Designing a minibinder against a Sphingomonadales copper-binding protein

How does a small protein grip a surface that is both greasy and charged? On this copper-binding protein from Sphingomonadales, methionines, a tryptophan and a tyrosine share a site with acidic loops and a lysine. A binder has to cover the nonpolar groups without cutting the polar ones off from water or a bonding partner.

Target sequence: MKKTLMIATLMAVPLTLSACGKKTEQPAPVATQAMDKQAMDAMAAPAAPKTGSGEGKVVSVNASTGAITIEHGPIQQIDWPAMTMGFTAKPELLKGIAAGDKVAFEIKGSGENYEVTSIRKE

Starting minibinder, 67 residues: SLESFFSAAKGPNAELFRKNGRKALKEIRKAKSKEEAKERIVEFVRKQGLPSQLVPLYLEMVRELEQ

In silico complex, binder last:
């Protein structure tokens, strides 16, 4: 039934309609890959970096690595809630900054990477 | 798609982002508002001991799901 009949039918109508959108012939995955790649590019593309400013208390700082952790309030420009987050900064910006300091700061970045671009004690 | 969004993540914590993505999504779905979803993400990352840098990634995921 199915196989023998399918062979007869398969050969009899190689073309047309029953192929329902398929002729996907194409390497079917190609279109899917293009869409996935397109979506990936849109999300991972070099979107303009986001910038924002905030205030908070320094939890820890390591000037030799340029690491600083700040317990900060909301950062409205990028729609972040209050939280404690680790940032990177040029070591020279961290001179004179210590745990416990109240600071005003600016950040720039995207994805998982945000850098402190200015910071000062208040 | 969500799988494409997870695959697009780059950086040192991309694997952790993907590995914990379903759990983070579950926390987001429990929220009754966008503000609650953000708070749940912050708490999820903290409670799991994950790098705080994952918070911005999951916040972007919330925004993409709204699209």
């Amino acid at each position: 039934m199915k196989k023998t009949l399918m062979i007869a039918t398969l050969m009899a109508v190689p073309l047309t309609l029953s192929a329902c959108g398929k002729k996907t012939e194409q390497p079917a995955p190609v279109a899917t890959q293009a869409m996935d790649k397109q979506a990936m590019d849109a999300m991972a593309a070099p979107a303009a970096p986001k910038t924002g400013s905030g205030e908070g208390k320094v939890v820890s700082v390591n000037a030799s690595t340029g690491a600083i952790t700040i317990e900060h309030g909301p950062i409205q420009q990028i729609d972040w809630p209050a939280m404690t987050m680790g940032f990177t900064a040029k070591p020279e910006l961290l001179k004179g900054i210590a745990a416990g300091d109240k600071v005003a700061f600016e950040i720039k970045g995207s994805g998982e990477n945000y850098e402190v671009t200015s910071i000062r004690k208040e | 798609s969500l799988e494409s969004f997870f695959s697009a993540a780059k950086g040192p914590n991309a694997e952790l982002f993907r590995k914990n993505g379903r759990k983070a999504l579950k926390e987001i779905r429990k929220a009754k508002s966008k503000e609650e979803a953000k708070e749940r993400i912050v708490e999820f990352v903290r409670k799991q001991g994950l790098p705080s840098q994952l918070v911005p990634l999951y916040l972007e995921m919330v925004r993409e799901l709204e699209q």

All structures and binding outcomes here come from computed models of the complex, not from measurement.

At the start, binder helix 4 lies against target W80, M83, M85 and Y114, helix 3 reaches target D79, and a loop meets target E112. Each round mutates the working design, the best binder so far, and only improvements are carried forward.

Round 1. With K34R and L57V, predicted affinity drops sharply. Binder K34, on helix 3, only grazes target D79, while L57, on helix 4, rests against target G111 and E112. The shorter valine may not reach that loop, but the variant cannot be placed reliably, and neither mutation is tested alone.

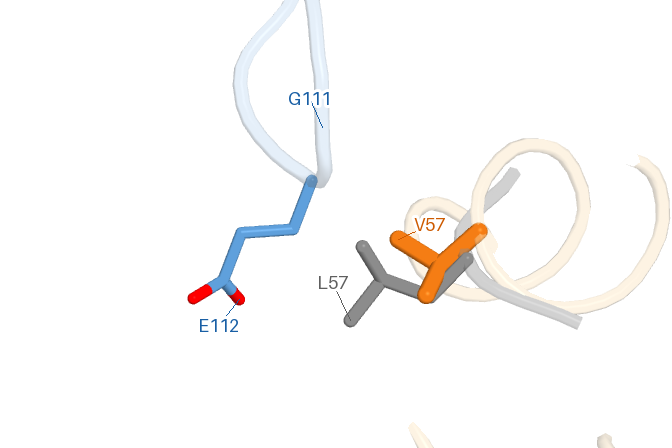
L57V overlaid on the earlier pose near target G111 and E112, with the old side chain gray, the new one orange and target residues blue. The close-ups each come from a single predicted structure, whose polar contacts are dashed; the text follows the consensus of the predictions, so the two can differ.

Round 2. The V42L and Q53S variant's modelled affinity sinks far below the working design's. Binder V42, on helix 3, touches target M83, and Q53, on helix 4, hydrogen-bonds to the backbone of target G86. No dependable pose emerges, though leucine could crowd the methionine and serine could fall short of the bond.

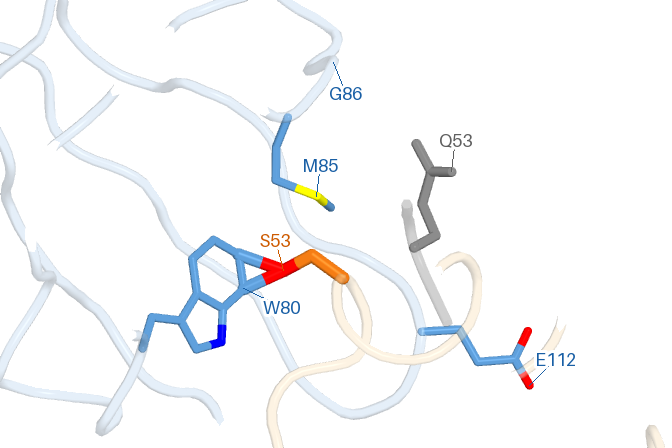
Q53S with target W80, M85, G86 and E112.

Round 3. Should the binder carry A8F, its affinity is expected to fall steeply. The loop alanine just brushes target M43. A phenyl ring looks a natural partner for methionine, but the predicted complex is too uncertain for contacts to explain the loss.

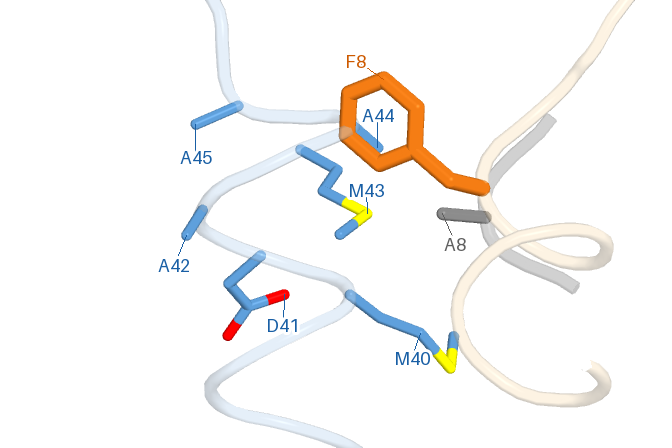
A8F overlaid on the earlier pose near target M40, M43 and A44.

Round 4. Were the binder to take on K38F, S52Q and R63D, the predicted result would be a large loss of binding. Aspartate could relieve the repulsion between binder R63 and target K50. However, phenylalanine cannot keep K38's salt bridge from helix 3 to target D79, and glutamine may disturb S52's hydrogen bond from helix 4 to the target G86 backbone. The new contacts are unresolved.

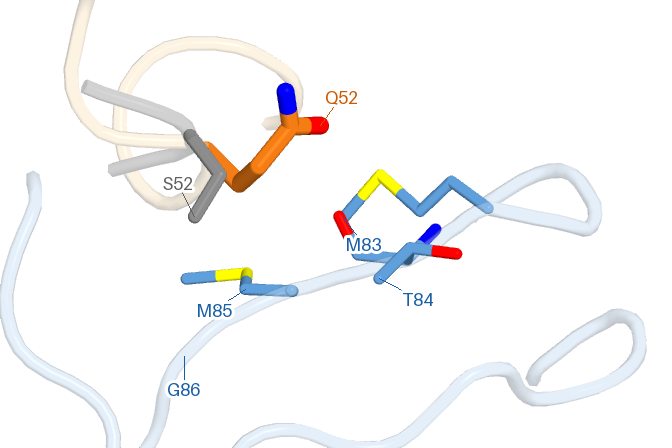
S52Q overlaid on the earlier pose beside target M83 through G86.

Round 5. K38N alone amounts to a major predicted setback. The lysine pairs with target D79 and leans on target P81. Asparagine is shorter and neutral, which may be why the model finds no convincing placement.

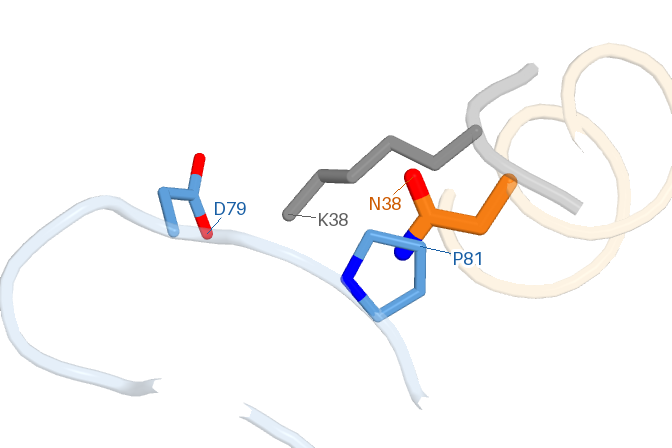
K38N overlaid on the earlier pose near target D79 and P81.

Round 6. For S4N with K38R, the prediction is a steep regression from the working design. Binder S4, on helix 1, has no steady target partner. Arginine keeps the charge facing target D79, yet the pose becomes uncertain. Lysine's shape may matter, although S4N could also be responsible.

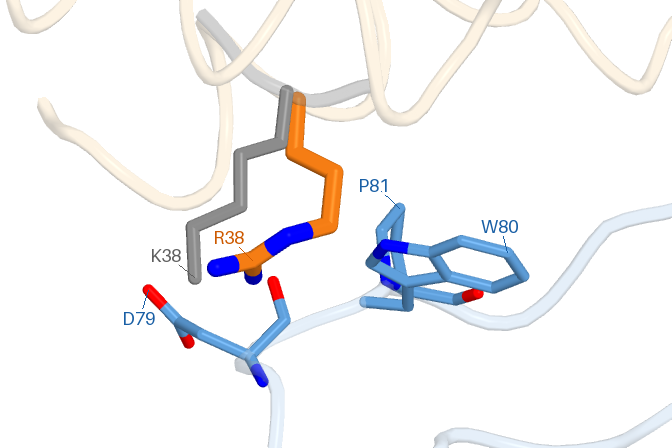
K38R overlaid on the earlier pose near target D79, W80 and P81.

Round 7. With K38A, L59Y and E60R, computed affinity decreases greatly. Alanine cannot bridge to target D79. On helix 4, tyrosine adds bulk where leucine meets target W80, and arginine brings positive charge near target K50. Any of these could hurt, and there is no trustworthy pose to consult.

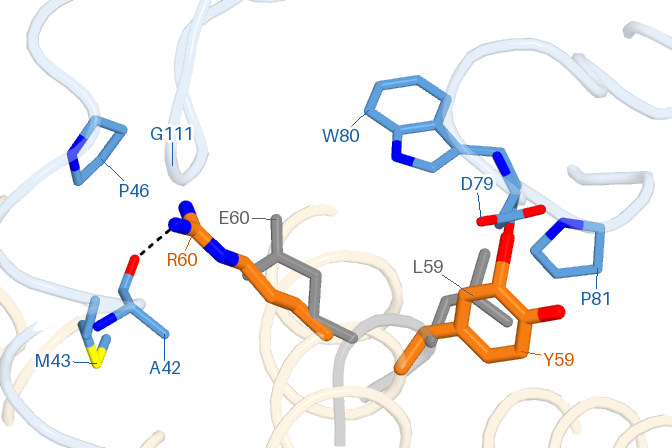
L59Y and E60R with target residues including M43, D79, W80 and G111.

Round 8. The K38Y, Q53N and L57N variant's predicted affinity sinks below the working design's. Binder Y38 lies against target D79 and P81 without a salt bridge. Binder N53 touches target M85 and moves its hydrogen bond from the target G86 backbone to that of E112, while N57 hardly reaches the loop that leucine covered. The repulsion between binder E35 and target D79 disappears, but apparently the losses outweigh it.

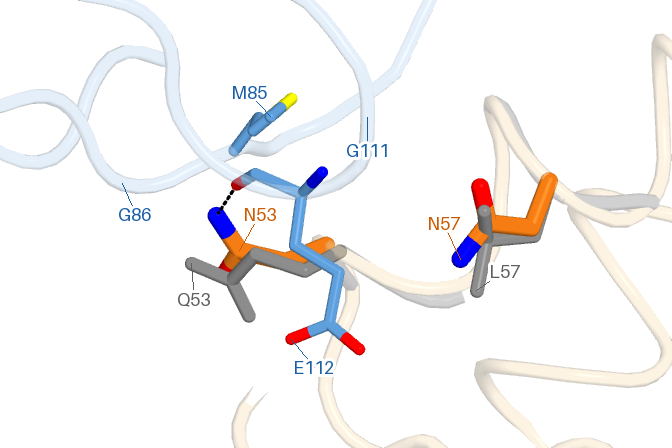
Q53N and L57N near target M85, G86, G111 and E112, with the old binder overlaid on the new pose.

Round 9. Should the binder carry P12K, V42Y and L59Q, its affinity is predicted to plunge. The original side chains sit against target E112, M83 and W80, respectively. Making them all more polar plausibly spoils that packing, though the variant's placement is unreliable.

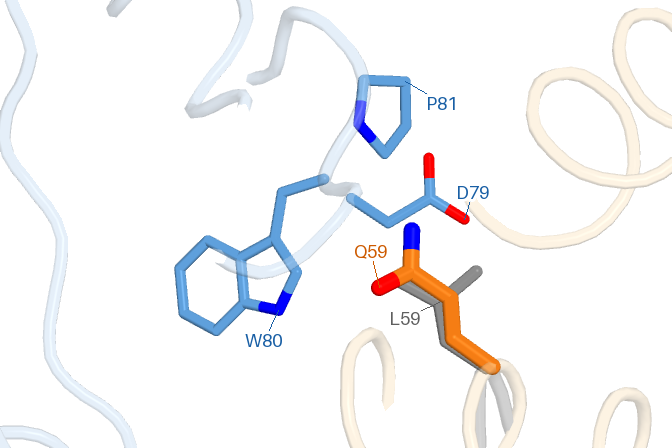
L59Q overlaid on the earlier pose near target D79, W80 and P81.

Round 10. Adopting L25K, Q53P and V55A would bring a heavy loss of modelled binding. Proline cannot supply glutamine's hydrogen bond to target G86, and alanine offers target M83 less surface than valine. Binder L25, on helix 2, has no steady target contact, so lysine there might act through the fold. No clear pose confirms these ideas.

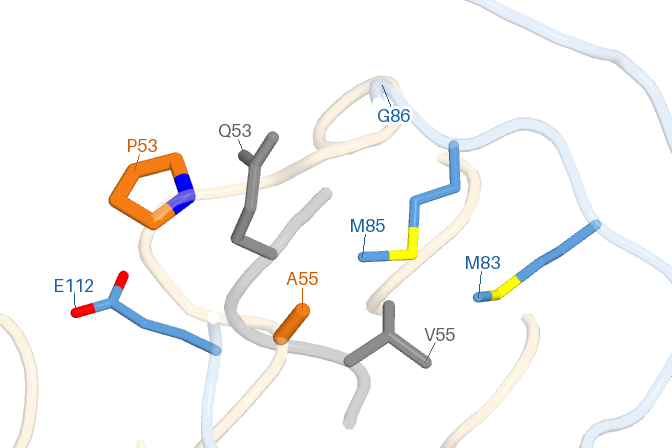
Q53P and V55A overlaid on the earlier pose near target M83, M85, G86 and E112.

Round 11. L57K is, in short, a severe predicted setback. Lysine might seem suited to nearby target E112, but the model settles on no reliable complex. Leucine's fit against target G111 and E112 may matter more than charge, consistent with the valine and asparagine variants.

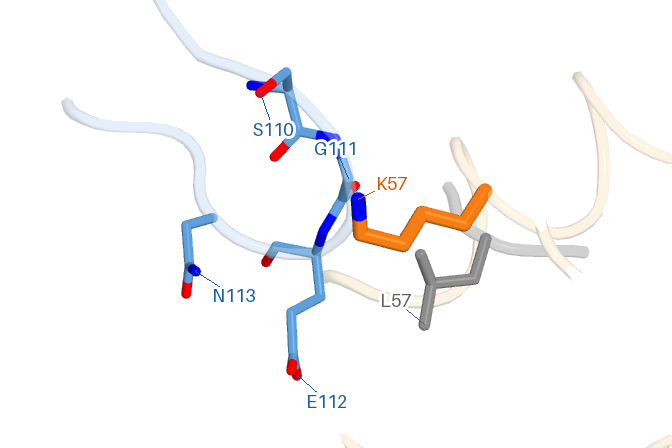
L57K overlaid on the earlier pose beside target S110 through N113.

Round 12. S4L with V55M registers as a large computed regression from the working design. Binder S4 has no regular contact to lose, whereas V55 sits against target M83. A long, flexible methionine may fit worse than compact valine, but the pose is uncertain and the mutations cannot be separated.

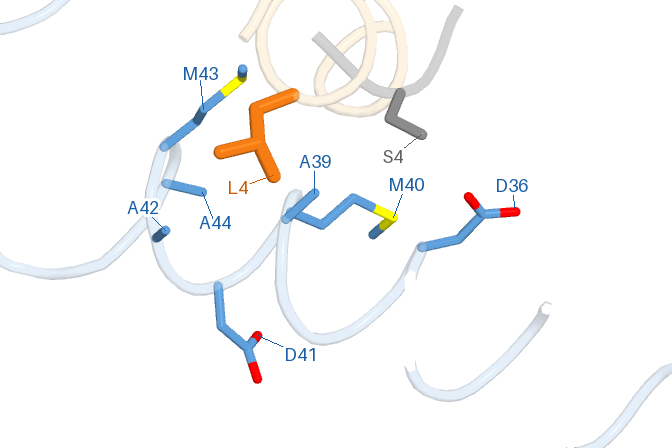
S4L overlaid on the earlier pose near target D36, M40 and M43.

Round 13. The V42A variant's predicted affinity decreases. Alanine lacks the branches that valine presents to target M83, and its own contacts are unresolved. Since variants with larger leucine or tyrosine also lose ground, valine may be about the size this spot accepts.

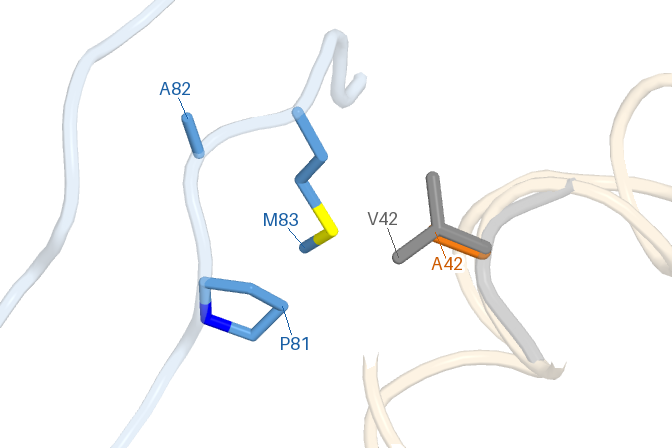
V42A overlaid on the earlier pose near target P81, A82 and M83.

Round 14. The E64A variant's modelled affinity rises above the working design's. Neither residue at this helix 4 position touches the target consistently, so contacts do not explain the gain. E64A is carried forward.

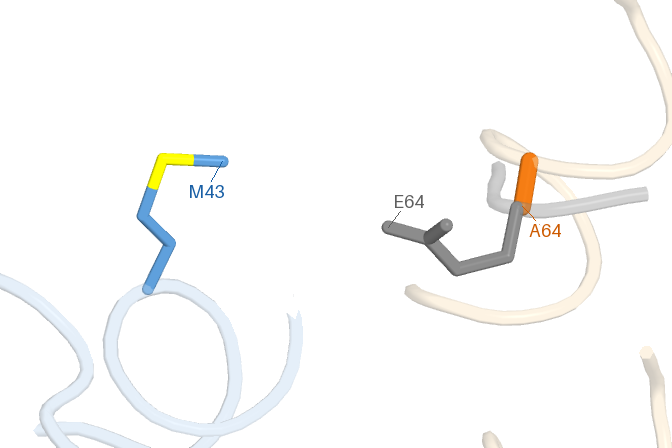
E64A with target M43.

Round 15. Should the binder add A8F, N20W and Q53P, its affinity is expected to fall sharply. The pose shifts, and binder F8 lands on target E112, whereas alanine grazed target A44. Binder P53 loses the bond to target G86, and binder N13 loses packing and a hydrogen bond with target E112. Position 20, on helix 2, stays without a steady partner. The lost bonds are a likely cause.

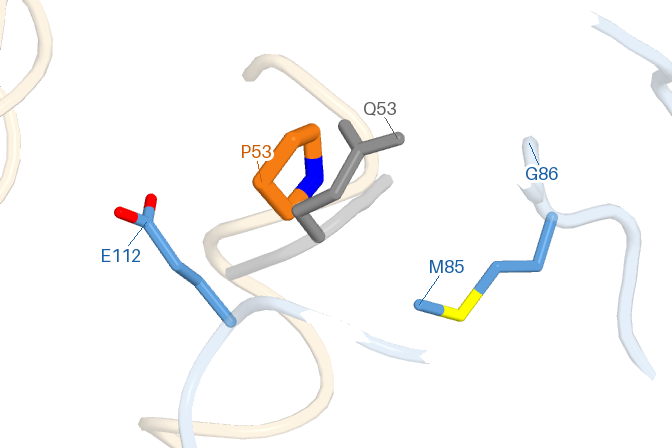
Q53P with target M85, G86 and E112.

Round 16. Were the binder to take on A8F, K10R and M61V, predicted binding would improve. In a shifted pose, binder F8 and V61, the latter at a previously unengaged helix 4 position, both meet target M43, and binder F5 gains target M40. Binder position 10 gives up a faint touch on target E112. The added nonpolar packing plausibly helps, but A8F's earlier losses suggest that it depends on the surrounding sequence. All three mutations are kept.

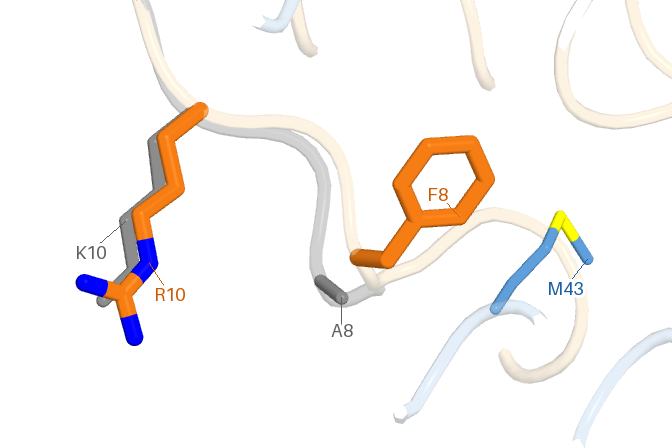
A8F and K10R with target M43, the old binder overlaid on the new pose.

Round 17. For L2P with K32Q, the prediction is an improvement on the working design. Neither position, in helix 1 and a loop respectively, has a steady target contact before or after. The pose shifts, but the contacts offer no explanation. Both mutations are kept.

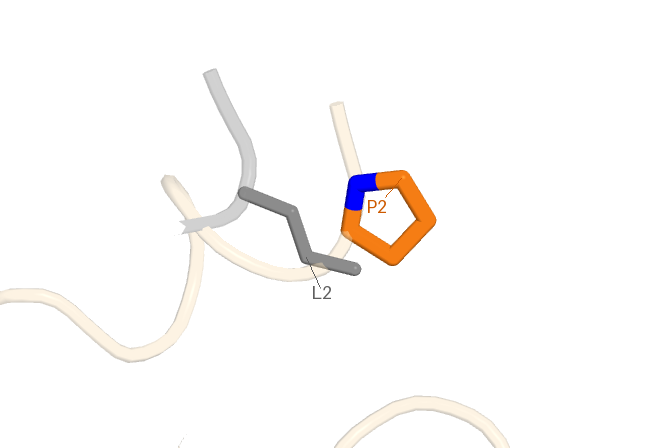
L2P, with no target residue close enough to draw.

The best design combines L2P, A8F, K10R, K32Q, M61V and E64A. It has a confidently modelled interface and is predicted to bind far better than the start.

Final sequence: SPESFFSFARGPNAELFRKNGRKALKEIRKAQSKEEAKERIVEFVRKQGLPSQLVPLYLEVVRALEQ

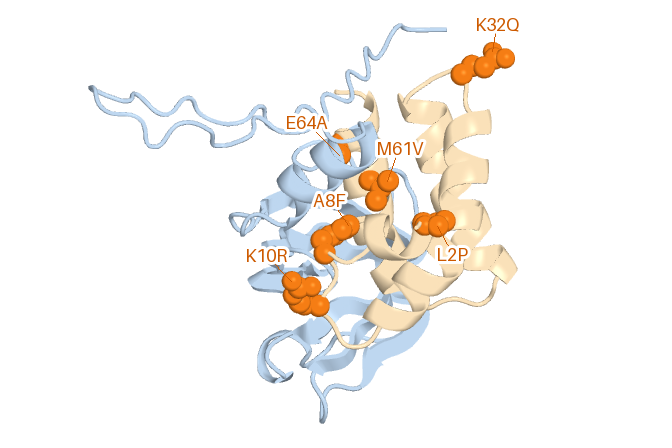
The final complex, with the target pale blue, the binder pale orange and side chains that differ from the start as orange spheres.

What does this target want? The predictions favor a closely fitted nonpolar center: binder V42 and V55 on target M83, P56 against target W80, M85 and Y114, L59 on target W80, and L57 against target G111 and E112. In the final sequence, binder F5 and F8 extend that packing to target M40, M43 and A44.

Around the center, the favored designs keep a lysine at binder position 38 for target D79, S52 and Q53 to hydrogen-bond with the target G86 backbone, and P12 and N13 to hold target E112. The final model also pairs binder K34 with target D79 and binder E60 with target K50.

The predictions argue most directly against swapping binder K38 for a short neutral residue, shrinking V42 or putting lysine at 57. Combined mutations also cast doubt on replacing Q53, V55 or L59. They favor leaving these central contacts intact and exploring positions at or beyond the edge of the interface.